# Designing a minibinder for the active site of dipeptidase E

A serine, partnered by a histidine and a glutamate, forms the catalytic heart of dipeptidase E. Our target is this enzyme, from the Terrabacteria group, and our binder is a helical protein of 77 residues.

Target sequence: MRLLLLSNSTAPGKQYLEHALDVLGEILDGVKRLVFVPFALADHEGYTAKVAEALEPVGVEVAGAHSDDPIKLFNSAQAVFVGGGNTFRLLRELYARELLAPIRDRVAHGTVYIGSSAGTNVACPTIRTTNDMPIVQPPAFEASGLVPFQINPHYLDPVAGDPHMGETREERLEQFLEENDVPVLGMREGTWLHRSGDALTLGGDESGARLFQRGSAAAEIHSGADLSALLDTVPLFR

Starting binder: MADELVEAFKNLSDEELRALFEDEGSNPAKVFAFVFQARINPELREKFIRVLGKEYFDEYASAVEDAFRRLREALSR

Predicted starting complex, target first:
């Protein structure tokens, strides 16, 4: 199984996907056709065109899954990229279009999976650790489960002395862990997970990630860290 | 402060507005604030609909209204 799971699509001061172009070039080496899944935003044609432009240096042909026959596209492609936007809308569309199982099956048989933001959330067993507004109700929270643990993309550290009246990302994840026994990786912006078979590595920005586990203090995870042990997770959801 | 925020929202390029919603988790408070203002400001509403679509606006606007309704109910008890 080959995965690249980005926390975010655009790093500060950079163009769309620019911060990840080198690792995208590595994982897409030898890929001729990539299917883009645009359903996290409403403008599917415009979003697909933006991705095609950003991936021009990589040299892949990009086709959108919103076309008339997405299953035929998946069968002819070597990679799938699931784009960012609203995670609840993305999951609802994947259920309504019956695309979760086809994507899971293709990735299990060697198709590269790339996710960004919402697309990283739907690679988890559930979308329950997204930051997004629940603007629609999908039929279930269950997602593709390409990794057996949860991710919080766009993870933001608490700011000491911040008069903000909302809960921190840390507080949200701790509340989630009161009910569920599954690791949650808080991926700071600019970071990604790279899976190659049984190997899982955190890459990207030096800020790294923060690992939350029930009954343990949150742990700092360096960029470059080996996270392969997370692939042995047996999640328990309530 | 509200006038300054509304002017900043009016000055977003189409690309900047798309990017805000592509990476919603970067600044969910800003997403909420944009949608909140777009419910009552026709220029921002038309901008949202033109760039992101009417169905998408209706979904976000409904979610904002539901959040305020729940808050009002909690504060009334």
């Amino acid at each position: 199984m080959r995965l690249l799971l980005l926390s975010n699509s655009t790093a500060p001061g950079k163009q769309y996907l620019e911060h990840a172009l080198d690792v995208l070039g590595e994982i897409l080496d030898g890929v001729k056709r990539l299917v883009f899944v645009p359903f996290a935003l409403a403008d599917h044609e415009g979003y697909t065109a933006k991705v095609a432009e950003a991936l021009e240096p990589v040299g892949v042909e990009v086709a959108g899954a919103h076309s008339d026959d997405p299953i035929k596209l998946f069968n002819s492609a070597q990679a799938v990229f699931v784009g960012g936007g609203n995670t609840f809308r993305l999951l609802r569309e994947l259920y309504a279009r019956e695309l979760l199982a086809p994507i899971r099956d293709r990735v299990a048989h060697g198709t590269v999976y790339i996710g960004s933001s919402a697309g990283t959330n739907v690679a988890c067993p559930t979308i329950r650790t997204t930051n997004d507004m629940p603007i629609v109700q999908p039929p279930a929270f269950e997602a593709s489960g390409l990794v057996p643990f949860q991710i919080n993309p766009h993870y933001l550290d608490p700011v000491a002395g911040d008069p903000h009246m909302g809960e921190t990302r840390e507080e949200r994840l701790e509340q989630f862990l009161e009910e569920n026994d599954v690791p949650v990786l808080g991926m700071r912006e600019g970071t990604w997970l790279h899976r190659s078979g049984d190997a899982l590595t955190l890459g990207g920005d030096e800020s790294g990630a923060r690992l939350f586990q029930r009954g343990s203090a949150a742990a700092e995870i360096h960029s470059g860290a080996d996270l392969s042990a997370l692939l042995d997770t047996v999640p328990l959801f309530r | 402060m509200a006038d300054e925020l509304v002017e900043a929202f009016k000055n977003l390029s189409d690309e900047e507005l798309r990017a805000l919603f592509e990476d919603e988790g970067s600044n969910p408070a800003k997403v909420f604030a944009f949608v909140f203002q777009a419910r009552i400001n026709p220029e921002l509403r038309e901008k949202f609909i033109r760039v992101l679509g009417k169905e998408y606006f209706d979904e976000y606007a409904s979610a904002v209204e539901d959040a305020f309704r729940r808050l009002r109910e909690a504060l009334s008890r």

Every structure and binding effect here comes from computer prediction, with nothing measured. Each variant mutates the best binder so far, called the template, and is compared with it.

## 1. G25I/E59D

Is G25I/E59D likely to strengthen binding? The binder's G25, in a loop, hydrogen-bonds through its backbone to target R169. E59, on helix 5, forms salt bridges with target R89 and R92 and rests against I135 and V136.

No, it probably weakens it greatly, and no reliable binding pose emerges. Isoleucine may crowd the loop, or the shorter aspartate may fall short of the arginines.

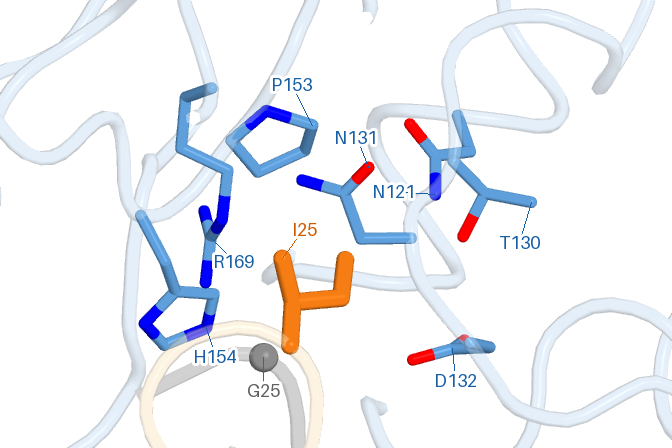
G25I near target N131, D132 and R169, with the old side chain in gray, the new one in orange and target residues in blue. Throughout, dashed lines are the polar contacts of just the one model drawn; the text follows the consensus of the predictions, so the two can differ.

## 2. G25T/S26R

Suppose someone swaps in G25T/S26R. Would binding get an upgrade? Next to G25 and its bond to target R169, the binder's S26 hydrogen-bonds to target H154 and E189.

No, the prediction is a large downgrade, with the binder's placement uncertain. Arginine could in principle pair with E189, but this loop may lack room for larger side chains.

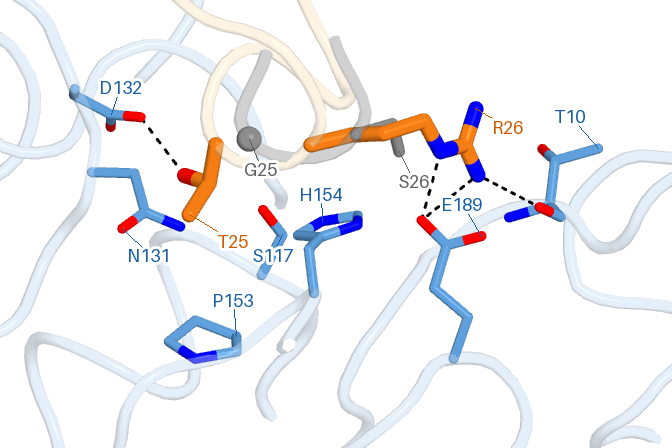
G25T/S26R near target S117, H154 and E189.

## 3. F21H/Y56W

Does F21H/Y56W reduce the binder's hold? F21, on helix 2, only grazes target L41, G85 and N86. Y56, on helix 5, hydrogen-bonds to the backbone of target A40 and N86 and lies against L41, A42, N86, R89 and I135.

Yes, the predicted hold drops sharply, leaving no trustworthy pose. Tryptophan may be too broad here, or histidine may support helix 2 less well than phenylalanine.

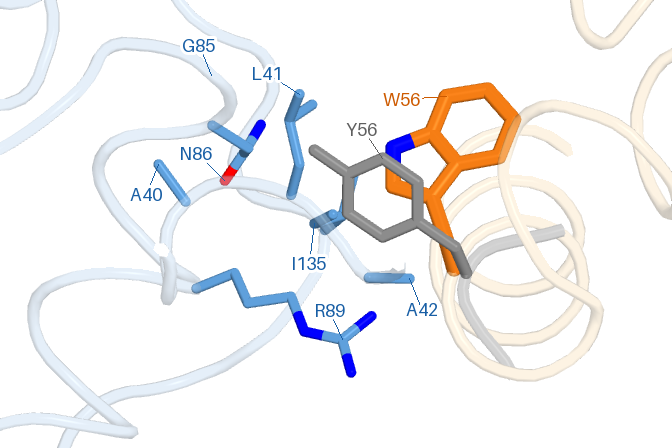
Y56W, laid onto the template's pose, near target L41, N86 and R89.

## 4. D23F/Y56N

Is D23F/Y56N likely to improve binding? The binder's loop residue D23 nestles against target N8, S9 and H154, hydrogen-bonding to S9 and the backbone of S9 and T10. Y56 lies between target L41 and I135.

No, binding is probably far weaker, and the complex is unresolved. Phenylalanine cannot accept aspartate's hydrogen bonds, a plausible cost, though asparagine also removes a large packing surface.

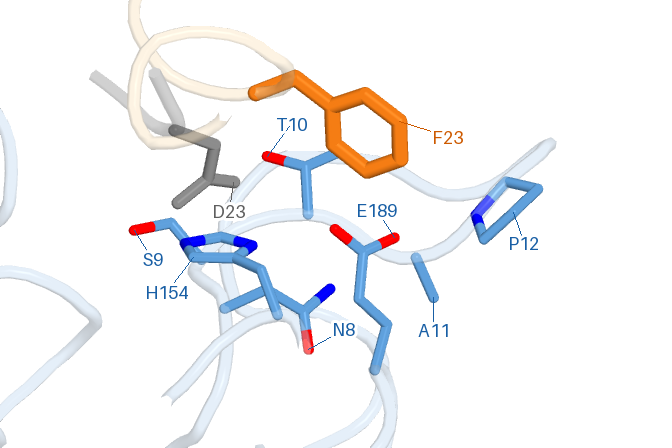
D23F, laid onto the template's pose, near target N8, S9 and T10.

## 5. E22S/E24L

Would swapping in E22S/E24L be an upgrade? E22, on helix 2, lies along target L41 and Y47, pairs with K50 and bonds backbone to backbone with G85. The loop's E24 hydrogen-bonds to target N86 and the M133 backbone while touching the similarly charged D132.

No, a steep downgrade is predicted, without a dependable pose. Leucine removes a possible repulsion but cannot make E24's side-chain hydrogen bonds, and serine lacks E22's reach.

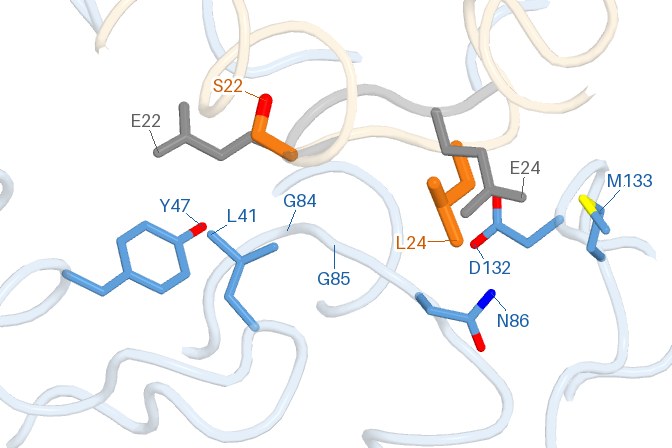
E22S/E24L, laid onto the template's pose, near target Y47, N86 and D132.

## 6. E59I/Y60S

Does E59I/Y60S loosen the binder's grip? On helix 5, E59 pairs with target R89 and R92, while Y60 hydrogen-bonds to target N86 and covers M133 and I135.

Yes, the modelled grip is far looser, and the binder finds no settled position. Losing both a charge partner for the arginines and a ring over the hydrophobic patch may be too much.

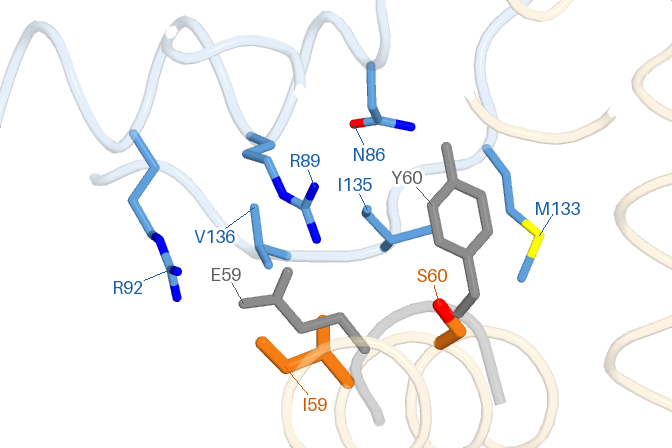
E59I/Y60S near target R89, R92, M133 and I135.

## 7. E22N/G25W

Is E22N/G25W likely to tighten binding? The binder's E22 reaches past target L41 and Y47 to K50, and the G25 backbone meets target R169.

No, it probably weakens it severely, with no credible pose. Tryptophan is a huge substitute for glycine in a loop so near the target, although the shorter, neutral asparagine could also be responsible.

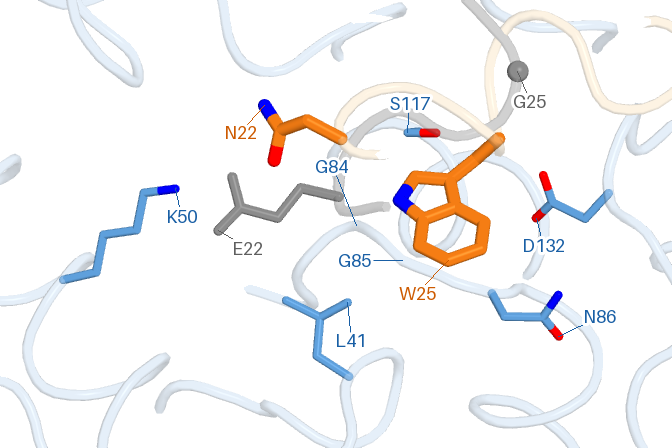
E22N/G25W near target K50, G85, S117 and D132.

## 8. S26P/Y56N

Suppose the binder carries S26P/Y56N. Is that a step up? S26 offers its hydroxyl to target H154 and E189, and Y56 spreads across target L41, A42 and N86.

No, it is a big predicted step down, and the docking is unclear. Proline removes the hydroxyl and constrains the loop. Y56N again has a companion, so its own effect remains unknown.

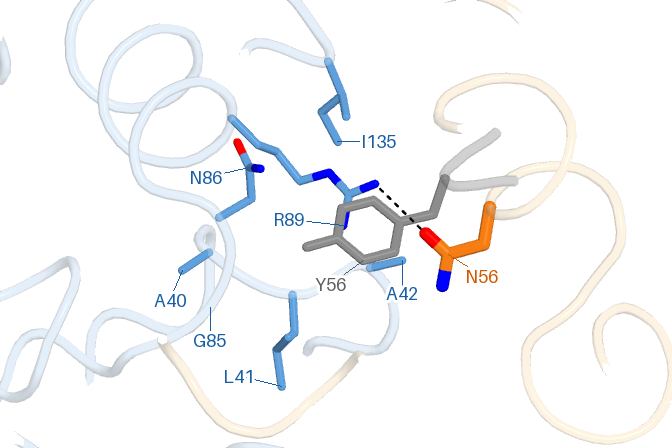
Y56N near target L41, A42, N86 and R89.

## 9. E22K/E55Q

Does E22K/E55Q weaken the hold? The binder's E22 forms a salt bridge with target K50, and E55, on helix 5, forms one with target R89.

Yes, the computed hold is much weaker, with no convincing arrangement. Lysine would bring a positive charge toward K50, while glutamine leaves R89 a neutral neighbor, so poorer charge matching is a reasonable explanation.

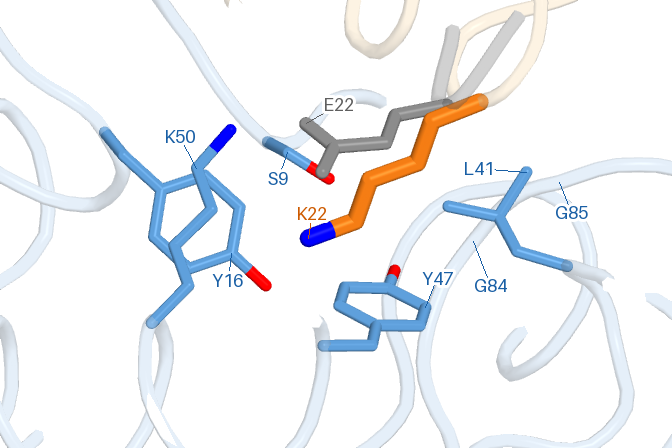
E22K, laid onto the template's pose, near target Y47, K50 and G85.

## 10. E24K/E55R

Is E24K/E55R likely to help binding? The binder's E24 hydrogen-bonds to target N86 beside the acidic D132, and E55 pairs with target R89.

No, it probably hurts badly, and no firm pose results. Lysine might seem a good match for D132, but any benefit could be outweighed by lost hydrogen bonds or by arginine facing R89.

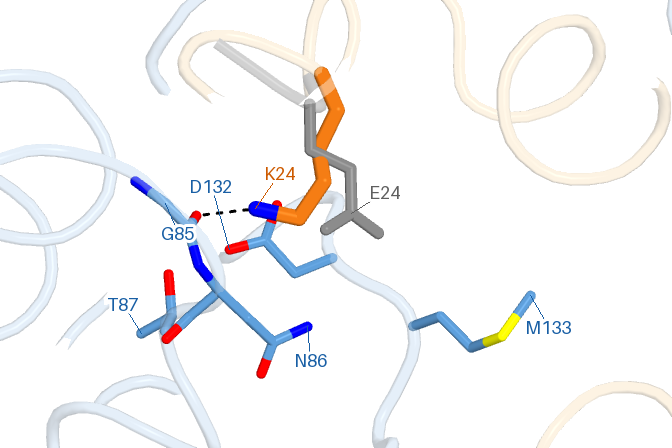
E24K near target N86, D132 and M133.

## 11. D23E/E24D

Would trading the loop's acids, D23E/E24D, be an upgrade? The binder's D23 bonds to target S9 and the S9 and T10 backbone, while E24 bonds to target N86 and the M133 backbone.

No, it is a predicted downgrade. E23 keeps its backbone partners but loses the S9 side chain, and D24 keeps N86 but lets go of M133. The binder's G25 gains backbone bonds to target N131 and D132, while S26 now rests on H154 without its former hydrogen bond. Since charge is unchanged, side-chain length appears to matter.

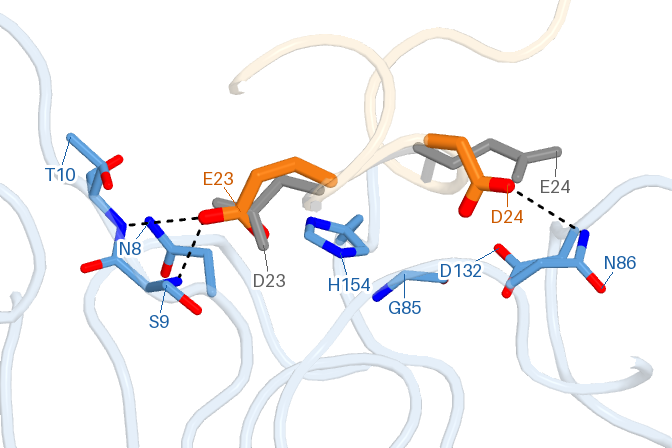
D23E/E24D near target S9, T10, N86 and D132.

## 12. P28D/V51N

Does P28D/V51N reduce the hold on the target? P28, on helix 3, only brushes target N131 and R169, and V51, on helix 4, makes no lasting contact.

Yes, the expected hold falls a long way, and the pose becomes uncertain. Interface contacts hardly explain this. The mutations may disturb the binder's own fold.

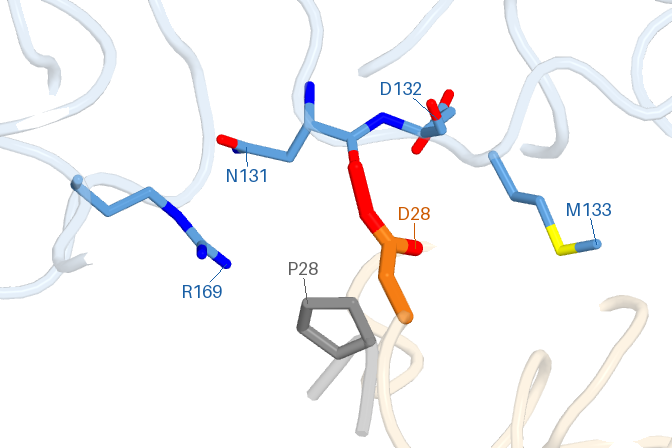
P28D near target N131, D132 and R169.

## 13. E24Y/A63T

Is E24Y/A63T likely to make binding stronger? The binder's E24 meets target N86, D132 and M133, and A63, on helix 5, sits against target I135.

No, probably much weaker. Y24 makes no consistent contact, and T63 merely skims target M133. Tyrosine seems unable to take over glutamate's hydrogen bonds, and threonine may fit less neatly beside I135.

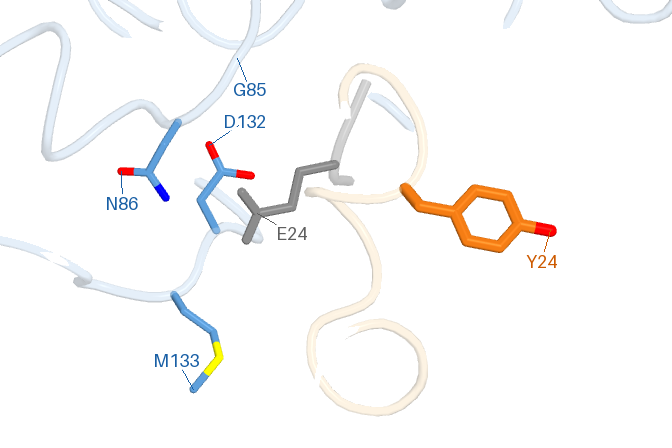
E24Y near target N86, D132 and M133.

## 14. D23T/S26V

Suppose we substitute D23T/S26V. Does binding move up? In the binder's loop, D23 hydrogen-bonds to target S9 and T10, and S26 to target H154 and E189.

No, predicted binding moves far down, with no well-defined complex. Both replacements branch close to the backbone, which may strain the loop, and they give up a carboxylate at one position and a hydroxyl at the other.

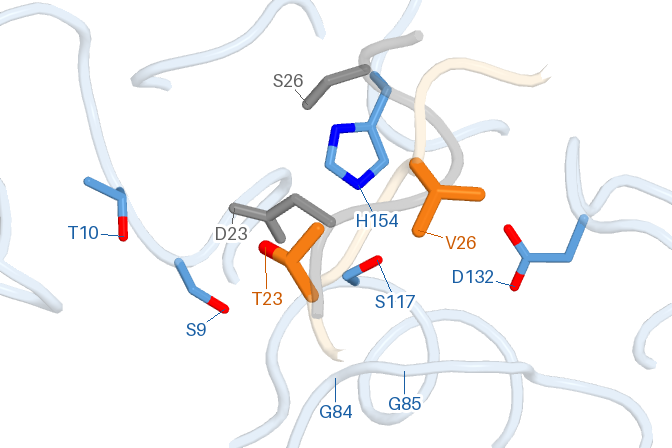
D23T/S26V, laid onto the template's pose, near target S9, S117 and H154.

## 15. E55L/A63P

Does E55L/A63P cost the binder some of its grip? Along helix 5, E55 pairs with target R89 and A63 touches target I135.

Yes, much of the predicted grip goes, along with any reliable pose. Proline tends to kink a helix, and leucine cannot form a salt bridge, so either could contribute.

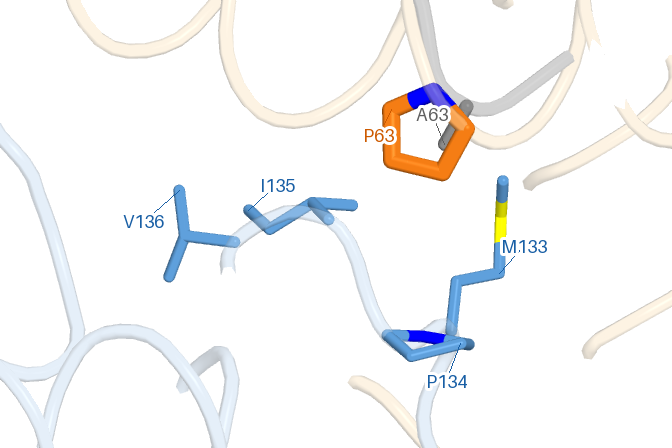
A63P, laid onto the template's pose, near target M133, I135 and V136.

## 16. Y56L/R70W

Is Y56L/R70W likely to strengthen binding? The binder's Y56 bonds to the backbone of target A40 and N86 and touches L41, A42, R89 and I135. R70, farther along helix 5, has no regular target contact.

Yes, likely, and this variant becomes the template. L56 touches only target L41, and W70 stays off the interface, so the contacts do not explain the gain. Leucine may let the helix settle better, or tryptophan may act within the binder. Neither mutation can be credited alone.

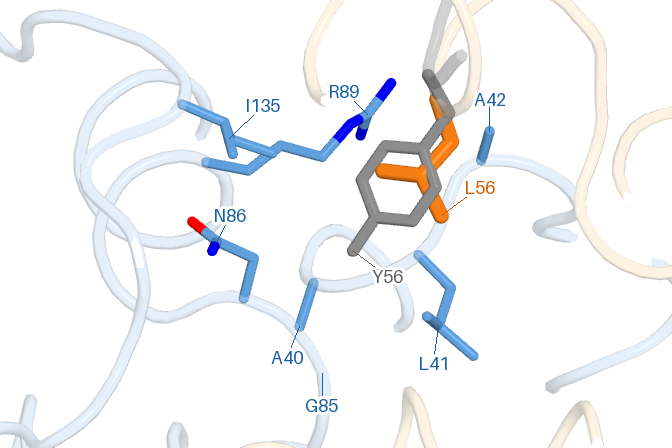
Y56L near target L41, A42, N86 and R89.

## 17. R18F/A19N

Suppose R18F/A19N goes into the template. Would that be an upgrade? On helix 2, R18 lies against target K50, placing like charges together, while A19 has no stable contact.

Yes, a predicted upgrade, and both mutations carry forward. F18 lies against target L41, Y47 and K50, and N19 touches target T10. The binder's E22 exchanges its K50 salt bridge for hydrogen bonds to target S9, Y47 and the G84 backbone, while E59 loses contact with I135. Replacing repulsion with aromatic packing plausibly helps, though N19 may share the credit.

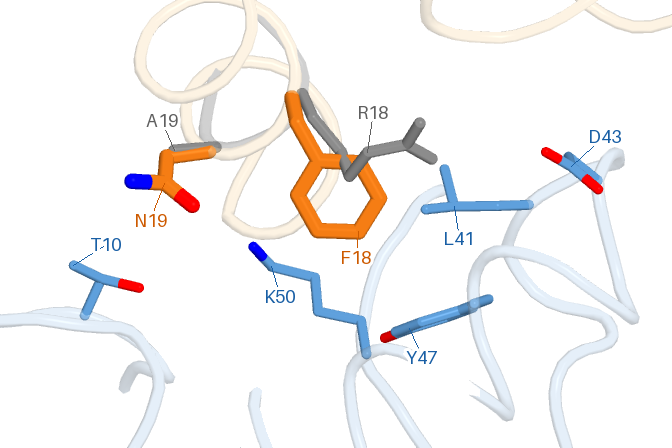
R18F/A19N near target T10, L41, Y47 and K50.

## 18. F21R/E22T

Does F21R/E22T reduce the hold? The binder's F21 lightly touches target L41 and G85. E22 now hydrogen-bonds to target S9, Y47 and the G84 and G85 backbone, and lies against Y16 and L41.

Yes, the modelled hold is greatly reduced, with no clear pose. Threonine is probably too short for that network, and arginine may disrupt the packing around position 21.

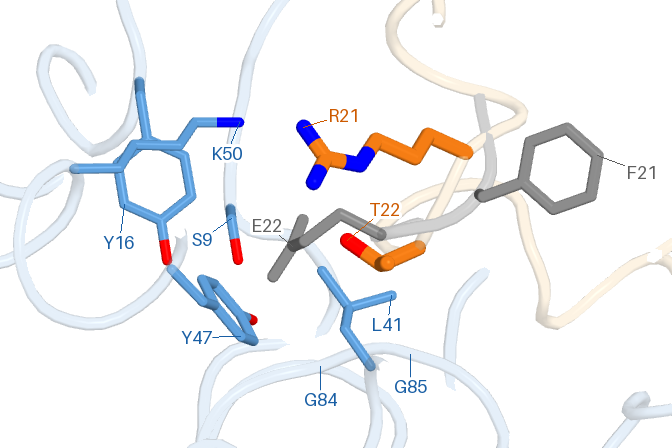
F21R/E22T near target S9, Y16, Y47 and G84.

## What this target wants

The best design is variant 17, carrying R18F/A19N/Y56L/R70W. Its predicted binding is far better than the starting binder's, and its interface is modelled with confidence.

Final binder: MADELVEAFKNLSDEELFNLFEDEGSNPAKVFAFVFQARINPELREKFIRVLGKELFDEYASAVEDAFRWLREALSR

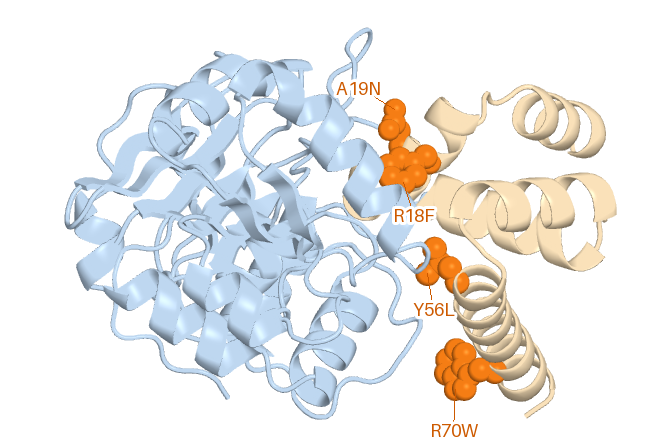
The final complex, with the target in pale blue, the binder in pale orange and the mutated side chains as orange spheres.

The predictions favor keeping the binder's stretch from 22 to 26 intact. Glutamate at 22 reaches target S9 and Y47, aspartate at 23 meets the S9 and T10 backbone, and glutamate at 24 bonds to N86 and M133. Glycine at 25 brings its backbone to target N131, D132 and R169, and serine at 26 fits against H154 and E189.

Around this core, they favor phenylalanine at 18 against target L41, Y47 and K50, together with asparagine at 19 beside T10. The binder's E55 and E59 balance the target's R89 and R92, while its F32, Y60, A63 and V64 give target M133 and I135 a hydrophobic cover. Leucine at 56 is favored alongside tryptophan at 70, despite having fewer contacts than the tyrosine it replaces.

Because the mutations come in pairs, individual lessons remain inferences. Taken together, the predictions argue against bulky or branched residues in the loop, changing the length or charge of its acids, positive charges facing target K50 or R89, and proline within helix 5.